The target is a putative quinol monooxygenase from Neorhodopirellula lusitana.

Target sequence: MPNKTKVIANIRAKVGKGAEFKLELEKLVEPSRGDAGCEHYELQADIKDSDHFFMIETWVNADALAAHVETSHFQNFIKGTEALMDNIEVSEVETVR

Starting antibody Fv, numbered sequentially along each chain: VH: EVKLEESGGGLVQPGGSMKLSCAASGFDVKDYRMDWVRQSPEKGLEWVAEIRNKADGGAIHYAESVKGRFTVSRDDSKSSVYLQMNSLRAEDTGIYYCSGSYFRYWGQGTLVTVSA VL: QVVLTQSPGIMSASPGEKVTITCSASSSVDSIYWFQQKPGTSPKLWIYSTIILESGVPARFRGSGSGTSYSLTISRMEAEDAATYYCQQSEDGSVTFGGGTKLEIK

Here is the predicted structure of the unmutated complex.
């Protein structure tokens, strides 16, 4: 039954920092798509809240996802956005339909 | 459900040898990074060794305190990881945990006591 | 090697109290993991990449910091949060843990 590790990262910038934060999130996308085991990596923005974003991800397994967060591009993103980021909540999901 | 179960611990004299086993279930261990971590009242948590999955190059690294004395290995067909410990010292006493996927999975630990 | 120094070594907090535990690195690191451990059990990953809560971790927990200074904060202490917390760093295949902070409920 379980095959892939699918996550939705609920990402929130500090109030009013969304535009600047979006630029940093965009830099993360292509390097992450190149990580071993990445099958899908897509940035979405909340159309009603410019400080709110989602990352839609599919990984071959949990280890691939764990390795992804250890990459230099992910670590540089976390380090470089400290002043912009409010919160990231990661939900592990499965496809229902 | 992911489970890790360590075994092989016990009492051993200084200078002796012991081999620990870690049996994994609920995931395909061949695709996962695995680590050994030990714990004692005096030193707290102490990383011992890592063994990368084969697809990630299979690299092996050791803490300086155990380098040359301990050997980590894996047998993916048996879903198992091993820690061969030689030339044991009193300071190697502790609970040895098997940990997987960048420290996300943990077993219950197995006690190793190095004493005369 | 990077030495992680946790502060305080032991502390008590009443229910509802804000708790802050610090982790100082001897040289700059990219990020910190936090682990929770209760007596008689193995450690549990609690926070990874400095700020991200592991699945199932209550939202009252928060991680923060950069460079050499990191912290774990509990906005409102609950009895179940009583445990020992360890920070960890991983640079170039070399992993080190802090000495731990024992958090007790009053």
């Amino acid at each position: 039954m379980p095959n892939k590790t699918k996550v939705i990262a609920n990402i929130r910038a500090k109030v009013g920092k969304g535009a600047e934060f979006k630029l940093e999130l965009e830099k993360l996308v292509e390097p992450s798509r190149g990580d071993a085991g990445c099958e899908h990596y897509e940035l979405q923005a909340d159309i009603k809240d410019s400080d709110h974003f989602f990352m839609i991800e599919t990984w071959v397994n949990a280890d691939a996802l764990a390795a992804h967060v250890e990459t230099s591009h992910f670590q540089n993103f976390i380090k470089g956005t400290e002043a912009l980021m409010d919160n990231i909540e990661v939900s592990e999901v499965e496809t229902v339909r | 459900e992911v489970k890790l179960e360590e075994s092989g611990g016990g009492l051993v004299q200084p200078g002796g040898s012991m081999k620990l086993s870690c049996a994994a279930s609920g995931f395909d261990v061949k695709d996962y990074r695995m680590d050994w971590v030990r714990q004692s009242p005096e030193k707290g948590l102490e990383w011992v060794a890592e063994i990368r999955n084969k697809a990630d190059g299979g690299a092996i690294h050791y803490a300086e305190s155990v380098k040359g004395r301990f050997t980590v290995s894996r047998d993916d067909s048996k879903s198992s990881v091993y820690l061969q410990m030689n030339s044991l010292r009193a300071e190697d006493t502790g609970i040895y945990y098997c940990s997987g996927s960048y420290f996300r999975y943990w077993g219950q630990g197995t006690l190793v006591t190095v004493s005369a | 090697q990077v030495v992680l120094t946790q502060s305080p070594g032991i502390m008590s907090a009443s229910p509802g109290e804000k708790v802050t535990i610090t982790c100082s690195a001897s040289s700059s690191v990219d990020s910190i993991y936090w682990f929770q451990q209760k007596p008689g059990t193995s450690p549990k990953l609690w926070i990874y990449s400095t700020i991200i809560l592991e699945s199932g971790v209550p939202a009252r927990f928060r991680g923060s910091g950069s460079g050499t200074s990191y912290s774990l904060t509990i906005s409102r202490m609950e009895a179940e949060d009583a445990a020992t917390y360890y920070c960890q760093q991983s640079e170039d295949g070399s992993v080190t843990f802090g000495g731990g902070t024992k958090l007790e409920i009053k």

Every structure and binding effect described here is a computational prediction, not a measurement.

## Candidate 1

Predicted binding verdict for heavy-chain D31S with light-chain I52M: much worsened. In the starting design, which serves as the reference, heavy-chain D31 in CDR-H1 only grazes target N61 and D63, while light-chain I52 in CDR-L2 rests against target F74. Methionine is also hydrophobic, but longer and more flexible, and may fit that ring less snugly. The candidate cannot be placed reliably on the target, so this remains a guess.

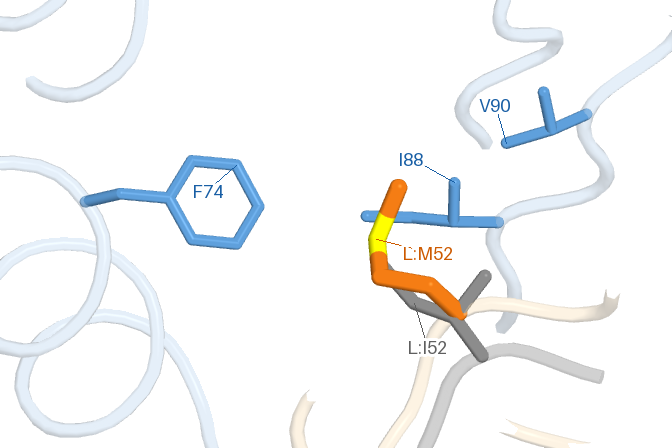
Light-chain I52M, with the old side chain in gray, the new one in orange and target F74, I88 and V90 in blue. These views use one predicted model apiece and draw its polar contacts as dashes; the discussion ignores those that don't recur across predictions.

## Candidate 2

The predicted outcome of heavy-chain Y32K and N53K is a large loss of binding. In the reference, heavy-chain Y32 in CDR-H1 lies across target N61, A62 and D63, and heavy-chain N53 in CDR-H2 just reaches that aspartate. Lysines might seem suited to an acidic neighbour, yet no dependable complex emerges. Their charge probably cannot make up for the lost ring.

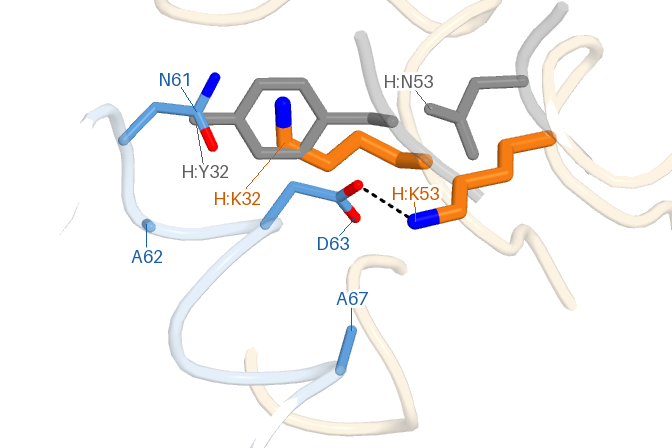
Heavy-chain Y32K and N53K beside target N61, A62, D63 and A67.

## Candidate 3

Heavy-chain Y32G with light-chain Y33H appears highly detrimental to predicted binding. Glycine removes the side chain covering target N61, A62 and D63. In CDR-L1, histidine replaces a tyrosine that both leans on and hydrogen bonds to target E70, and it may be too short to do the same. The new contacts are uncertain, and either edit could be responsible.

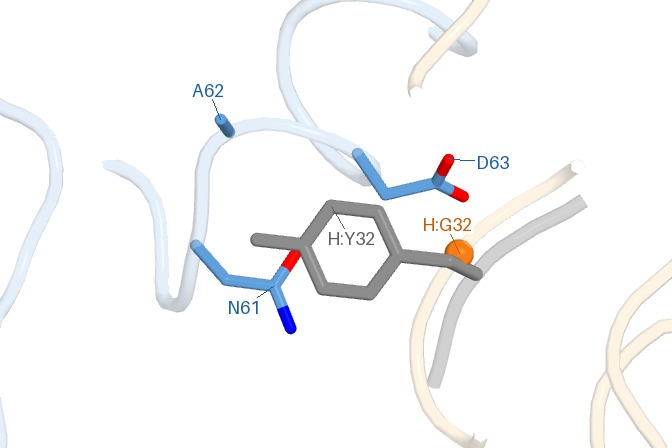
Heavy-chain Y32G with target N61, A62 and D63.

## Candidate 4

For heavy-chain Y32N with Y105F, computed binding shows a loss relative to the reference. Heavy-chain N32 keeps only a faint contact with target D63, whereas F105 in CDR-H3 settles against target A62, which the tyrosine only skimmed.

Elsewhere, light-chain L53 gains a backbone hydrogen bond with target I88 and contact with target E89, and light-chain S55 bonds to the backbone of target E92. These additions apparently do not offset the packing lost at heavy-chain position 32.

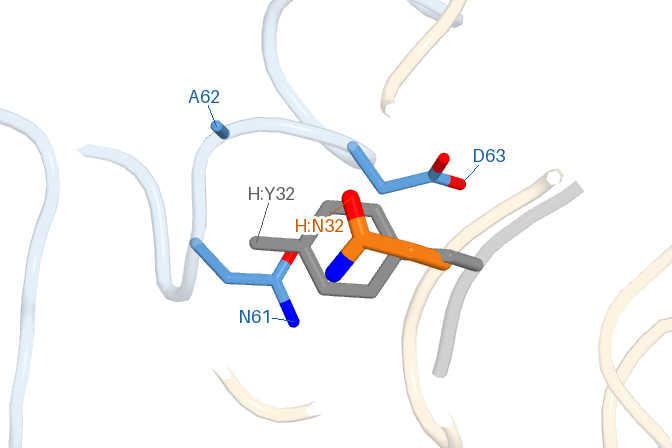
Heavy-chain Y32N with target N61, A62 and D63.

## Candidate 5

What heavy-chain D31Y and Y102N do, basically, is sharply reduce predicted binding. Heavy-chain D31 is peripheral in the reference, but Y102 in CDR-H3 lies along a target helix at A66, A67 and E70. Small alanines leave room for a broad ring to approach, and asparagine would cover much less of that surface. This is a plausible cause, although the candidate yields no trustworthy arrangement to check.

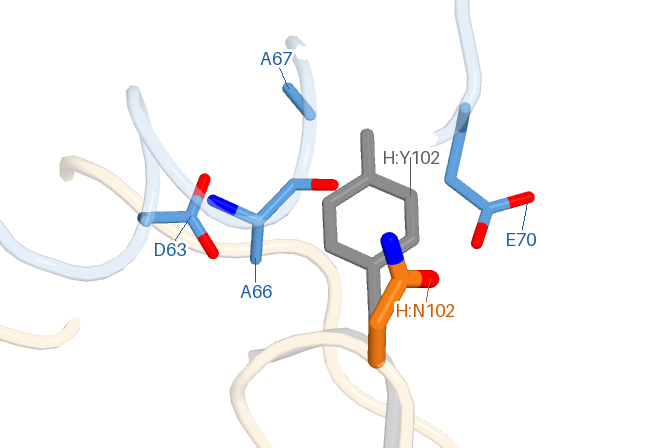
Heavy-chain Y102N, laid onto the reference pose, with target D63, A66, A67 and E70.

## Candidate 6

Predicted binding verdict for heavy-chain S101Y with light-chain I52F: worsened. Heavy-chain position 101 in CDR-H3 trades a hydrogen bond to target D63 for packing against target A62, D63 and A66. Light-chain F52 keeps its contact with target F74 and extends to I78, I88 and V90.

However, heavy-chain Y32 loses target N61, heavy-chain R104 leaves target A66, and light-chain S31 loses its hydrogen bond to target Q75. The larger rings may win their own contacts by shifting the rest of the interface.

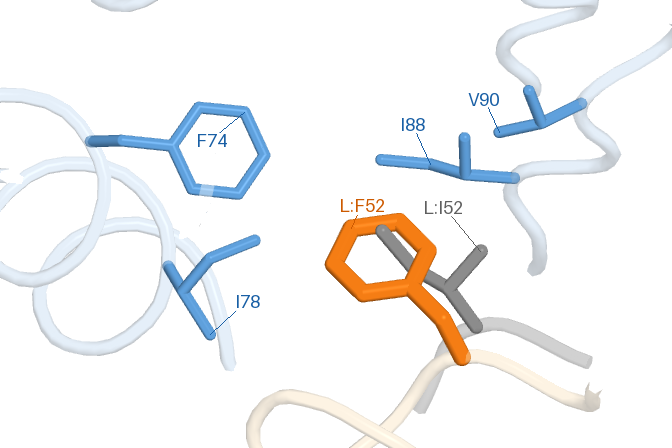
Light-chain I52F among target F74, I78, I88 and V90.

## Candidate 7

The outcome of heavy-chain R33K with light-chain I52W is a large loss of modelled binding. In the reference, heavy-chain R33 in CDR-H1 hydrogen bonds to target D63 through its backbone, which lysine could also do. Suspicion therefore falls more on tryptophan, which is far bulkier than the isoleucine beside target F74. With no reliable placement for this candidate, crowding is only an inference.

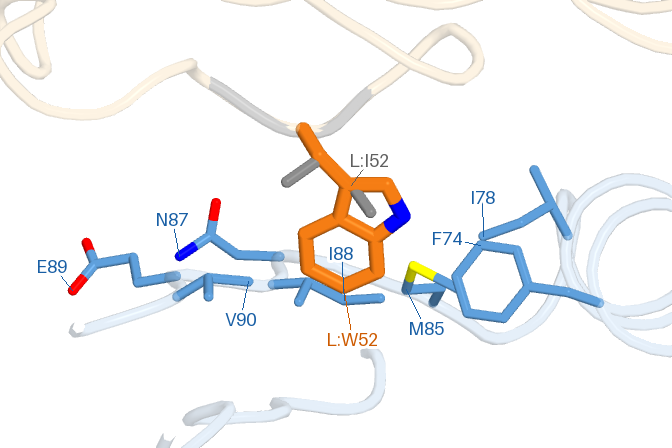
Light-chain I52W, laid onto the reference pose, with target F74, I78, M85, N87, I88, E89 and V90.

## Candidate 8

Heavy-chain Y102R with light-chain D30I appears strongly detrimental to computed binding. The first edit removes the ring lying on target A66, A67 and E70. The second removes the CDR-L1 carboxylate that forms a salt bridge with target K79. Arginine could in principle pair with target E70, but the complex is too uncertain to show any such compensation.

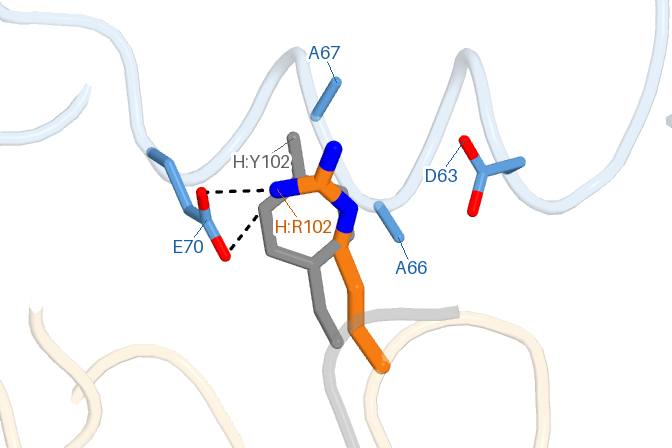
Heavy-chain Y102R near target D63, A66, A67 and E70.

## Candidate 9

For heavy-chain Y32L with S101R, predicted binding falls far below the reference. Leucine keeps hydrophobic character near target N61, A62 and D63 but lacks tyrosine's flat face. Arginine needs much more room than the serine that bonds to target D63. Poor shape may outweigh a favorable charge here, though neither new side chain can be located with confidence.

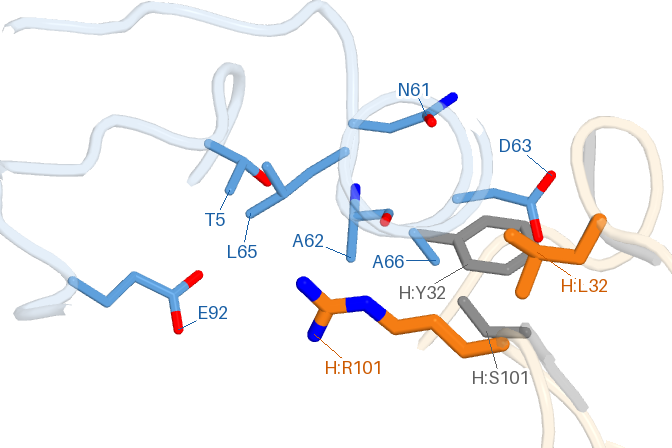
Heavy-chain S101R and Y32L, laid onto the reference pose, with target T5, N61, A62, D63, L65, A66 and E92.

## Candidate 10

What heavy-chain S101A and R104K do is greatly reduce expected binding. Both are mild substitutions in CDR-H3. Alanine drops the hydroxyl that bonds to target D63, and lysine keeps the charge of the arginine resting on target A66 while changing its shape. No convincing complex results, so the contacts do not explain the size of the loss. The starting design remains the reference.

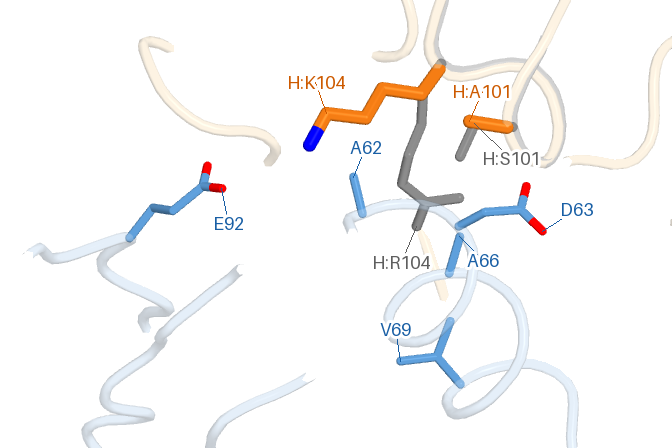
Heavy-chain R104K and S101A, laid onto the reference pose, with target A62, D63, A66, V69 and E92.

## Candidate 11

Predicted binding verdict for heavy-chain R33K with light-chain S49V: improved. Heavy-chain K33 keeps the backbone hydrogen bond to target D63. In CDR-L2, light-chain S49 only brushes target V69, F74, Q75 and I78, whereas valine nestles against V69, F74 and I78.

A compact nonpolar side chain suits this hydrophobic patch and is the likelier source of the gain, although the edits are not tested separately. Both carry forward into the new reference.

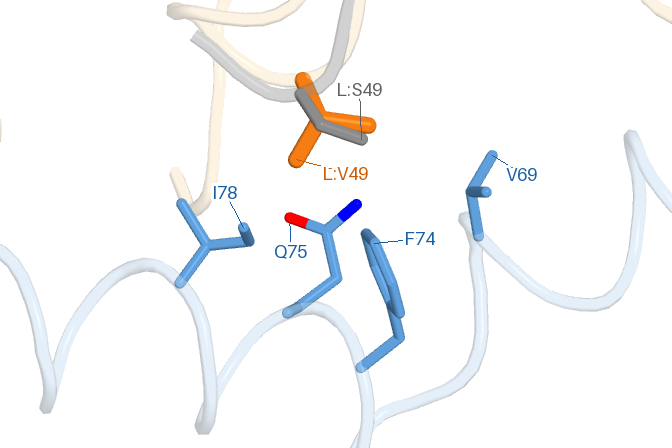
Light-chain S49V with target V69, F74, Q75 and I78.

## Candidate 12

The computed outcome of heavy-chain Y102K with light-chain S31T is a large loss of binding. Lysine takes away the aromatic cover over target A66, A67 and E70. Threonine retains a hydroxyl where light-chain S31 bonds to target Q75, but adds a methyl group. The new geometry is unresolved. Like asparagine and arginine, lysine may be a poor substitute for the heavy-chain Y102 ring, though each comes with a second edit.

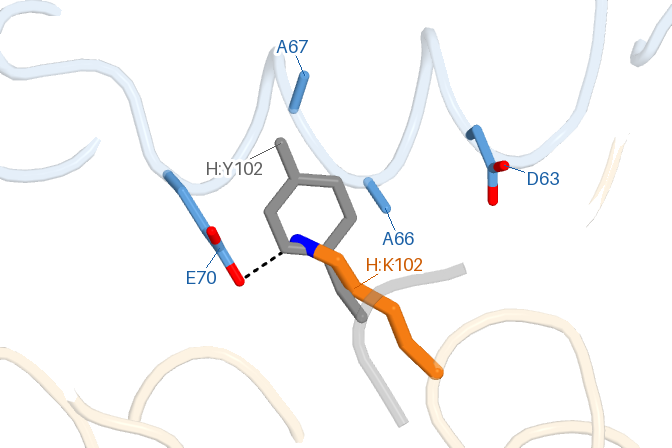
Heavy-chain Y102K near target D63, A66, A67 and E70.

## Candidate 13

Heavy-chain D31R with light-chain D30K appears detrimental to predicted binding. Heavy-chain R31 stays at the fringe of target N61 and D63, as the aspartate does. Light-chain K30 gives up the salt bridge to target K79 and makes only glancing contact with that lysine and target Q75. Losing the charge pair probably explains the decline, which occurs even though heavy-chain S101 regains a hydrogen bond to target D63 that the current reference lacks.

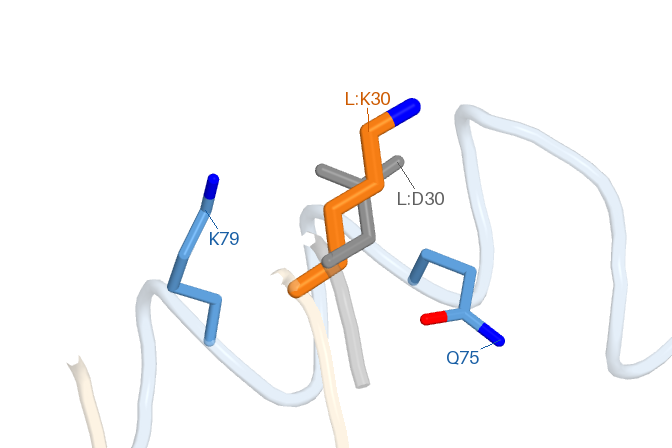
Light-chain D30K beside target Q75 and K79.

## Candidate 14

For heavy-chain K33R with light-chain Y33K, modelled binding shows a gain over the reference. The heavy-chain edit restores the original arginine, with the same backbone bond to target D63. Light-chain K33 replaces tyrosine's hydrogen bond and packing at target E70 with a salt bridge.

Pairing that glutamate with a full positive charge plausibly drives the gain, despite heavy-chain Y32 slipping away from target N61. This candidate becomes the reference, differing from the start only by light-chain Y33K and S49V.

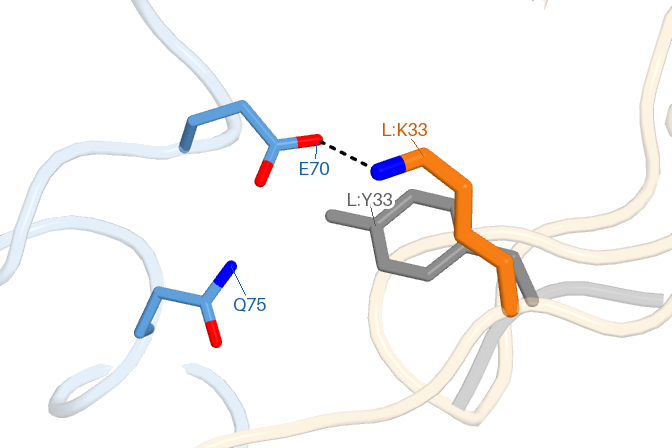
Light-chain Y33K with target E70 and Q75.

## Candidate 15

What heavy-chain R33H and S101A do, basically, is boost predicted binding. Histidine preserves the backbone bond to target D63. Heavy-chain S101 only skims target A62, D63 and A66 in this reference, so its hydroxyl has no bond to the target to lose, and alanine sits similarly lightly by D63 and A66.

The added contacts are indirect: heavy-chain Y32 recovers target N61, and heavy-chain N53 gains a hydrogen bond to target D63. The smaller side chains may let neighbouring loops settle. S101A also appears in candidate 10, so its partner edit or the surrounding sequence evidently matters. Both edits join the reference.

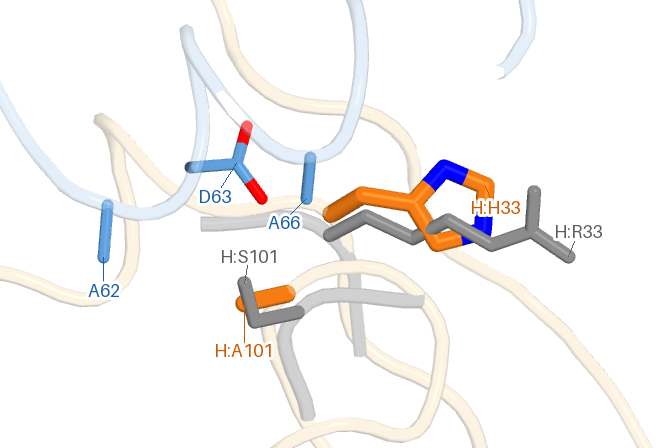
Heavy-chain S101A and R33H with target A62, D63 and A66.

## Candidate 16

Predicted binding verdict for heavy-chain R104K with light-chain D30G: much worsened. Heavy-chain R104 now forms a salt bridge with target E92, and lysine keeps it while adding contact with target A62. Light-chain G30 loses both the packing against target Q75 and the salt bridge to target K79.

Light-chain L53 and S55 gain hydrogen bonds to the target backbone at I88 and E92, but light-chain E54 comes close to the like-charged target E92. The lost bridge and this repulsion could explain the drop. R104K may also contribute, since it features in candidate 10 too.

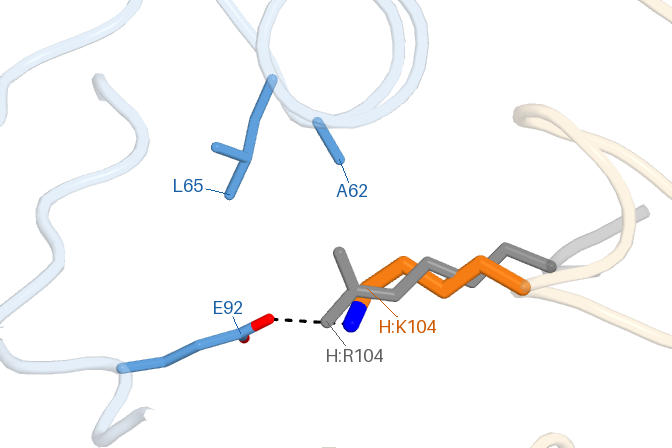
Heavy-chain R104K with target A62, L65 and E92.

## Candidate 17

The predicted outcome of light-chain K33Y and V49S is a large loss of binding. Both edits restore starting residues. Tyrosine offers target E70 a hydrogen bond in place of the salt bridge, and serine bonds to target Q75 instead of filling the patch at V69, F74 and I78. Because the heavy-chain sequence is unchanged, this supports the lysine and valine as a pair, without dividing the credit between them.

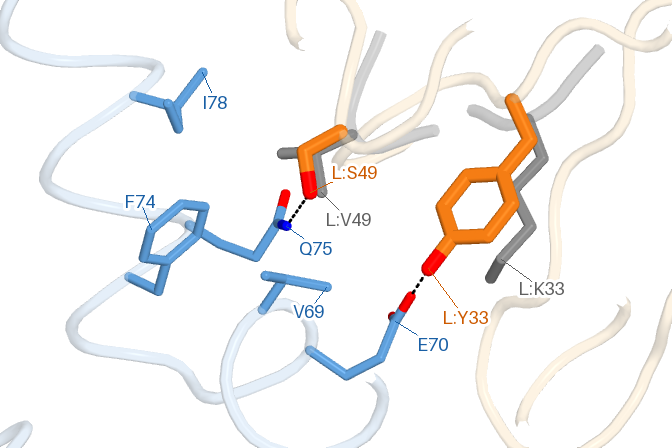
Light-chain V49S and K33Y with target V69, E70, F74, Q75 and I78.

## The resulting design

Candidate 15 is the best overall, with a confidently modelled interface and far better predicted binding than the start. It carries heavy-chain R33H and S101A together with light-chain Y33K and S49V.

Final sequence: VH: EVKLEESGGGLVQPGGSMKLSCAASGFDVKDYHMDWVRQSPEKGLEWVAEIRNKADGGAIHYAESVKGRFTVSRDDSKSSVYLQMNSLRAEDTGIYYCSGAYFRYWGQGTLVTVSA VL: QVVLTQSPGIMSASPGEKVTITCSASSSVDSIKWFQQKPGTSPKLWIYVTIILESGVPARFRGSGSGTSYSLTISRMEAEDAATYYCQQSEDGSVTFGGGTKLEIK

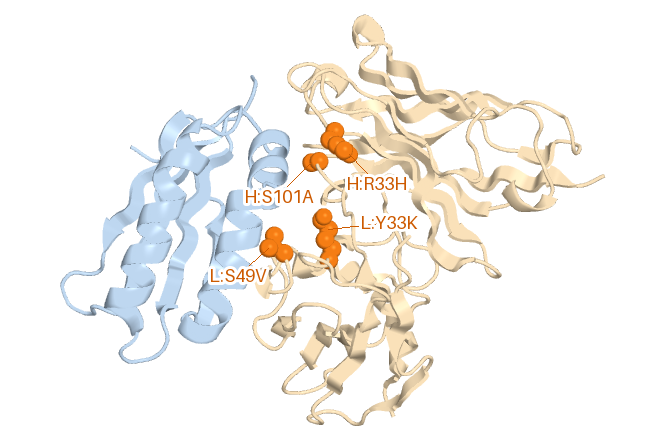
The whole final complex, with the target in pale blue, the binder in pale orange and side chains that differ from the start as orange spheres.

## What the target wants

The predictions favor compact, branched hydrophobic residues in CDR-L2. Light-chain V49, I51 and I52 together cover target V69, F74, I78, M85 and I88, helped by light-chain Y48 against V69. Around this patch they favor complementary charges: light-chain K33 for target E70, light-chain D30 for target K79 and heavy-chain R104 for target E92. Light-chain S31 adds a hydrogen bond to target Q75, and light-chain R62 adds one to the backbone of target D86. The most direct evidence is for light-chain K33 and V49 together.

Along the target stretch from N61 to E70, the predictions favor aromatic rings at heavy-chain Y32 and Y102, with heavy-chain Y105 also meeting target A62. Target D63 takes hydrogen bonds from heavy-chain N53 and the backbone of heavy-chain position 33, where arginine, lysine and histidine can all maintain the contact. Heavy-chain position 101 seems best kept small.

The changes to avoid are replacing heavy-chain Y32 or Y102 with a nonaromatic residue, removing the negative charge at light-chain D30, and putting longer or bulkier side chains at light-chain position 52 or heavy-chain position 101. Heavy-chain R104K also warrants caution. All of these warnings rest on paired edits, and candidates 4, 6 and 16 show that predicted binding can fall even as new contacts form when established ones are lost.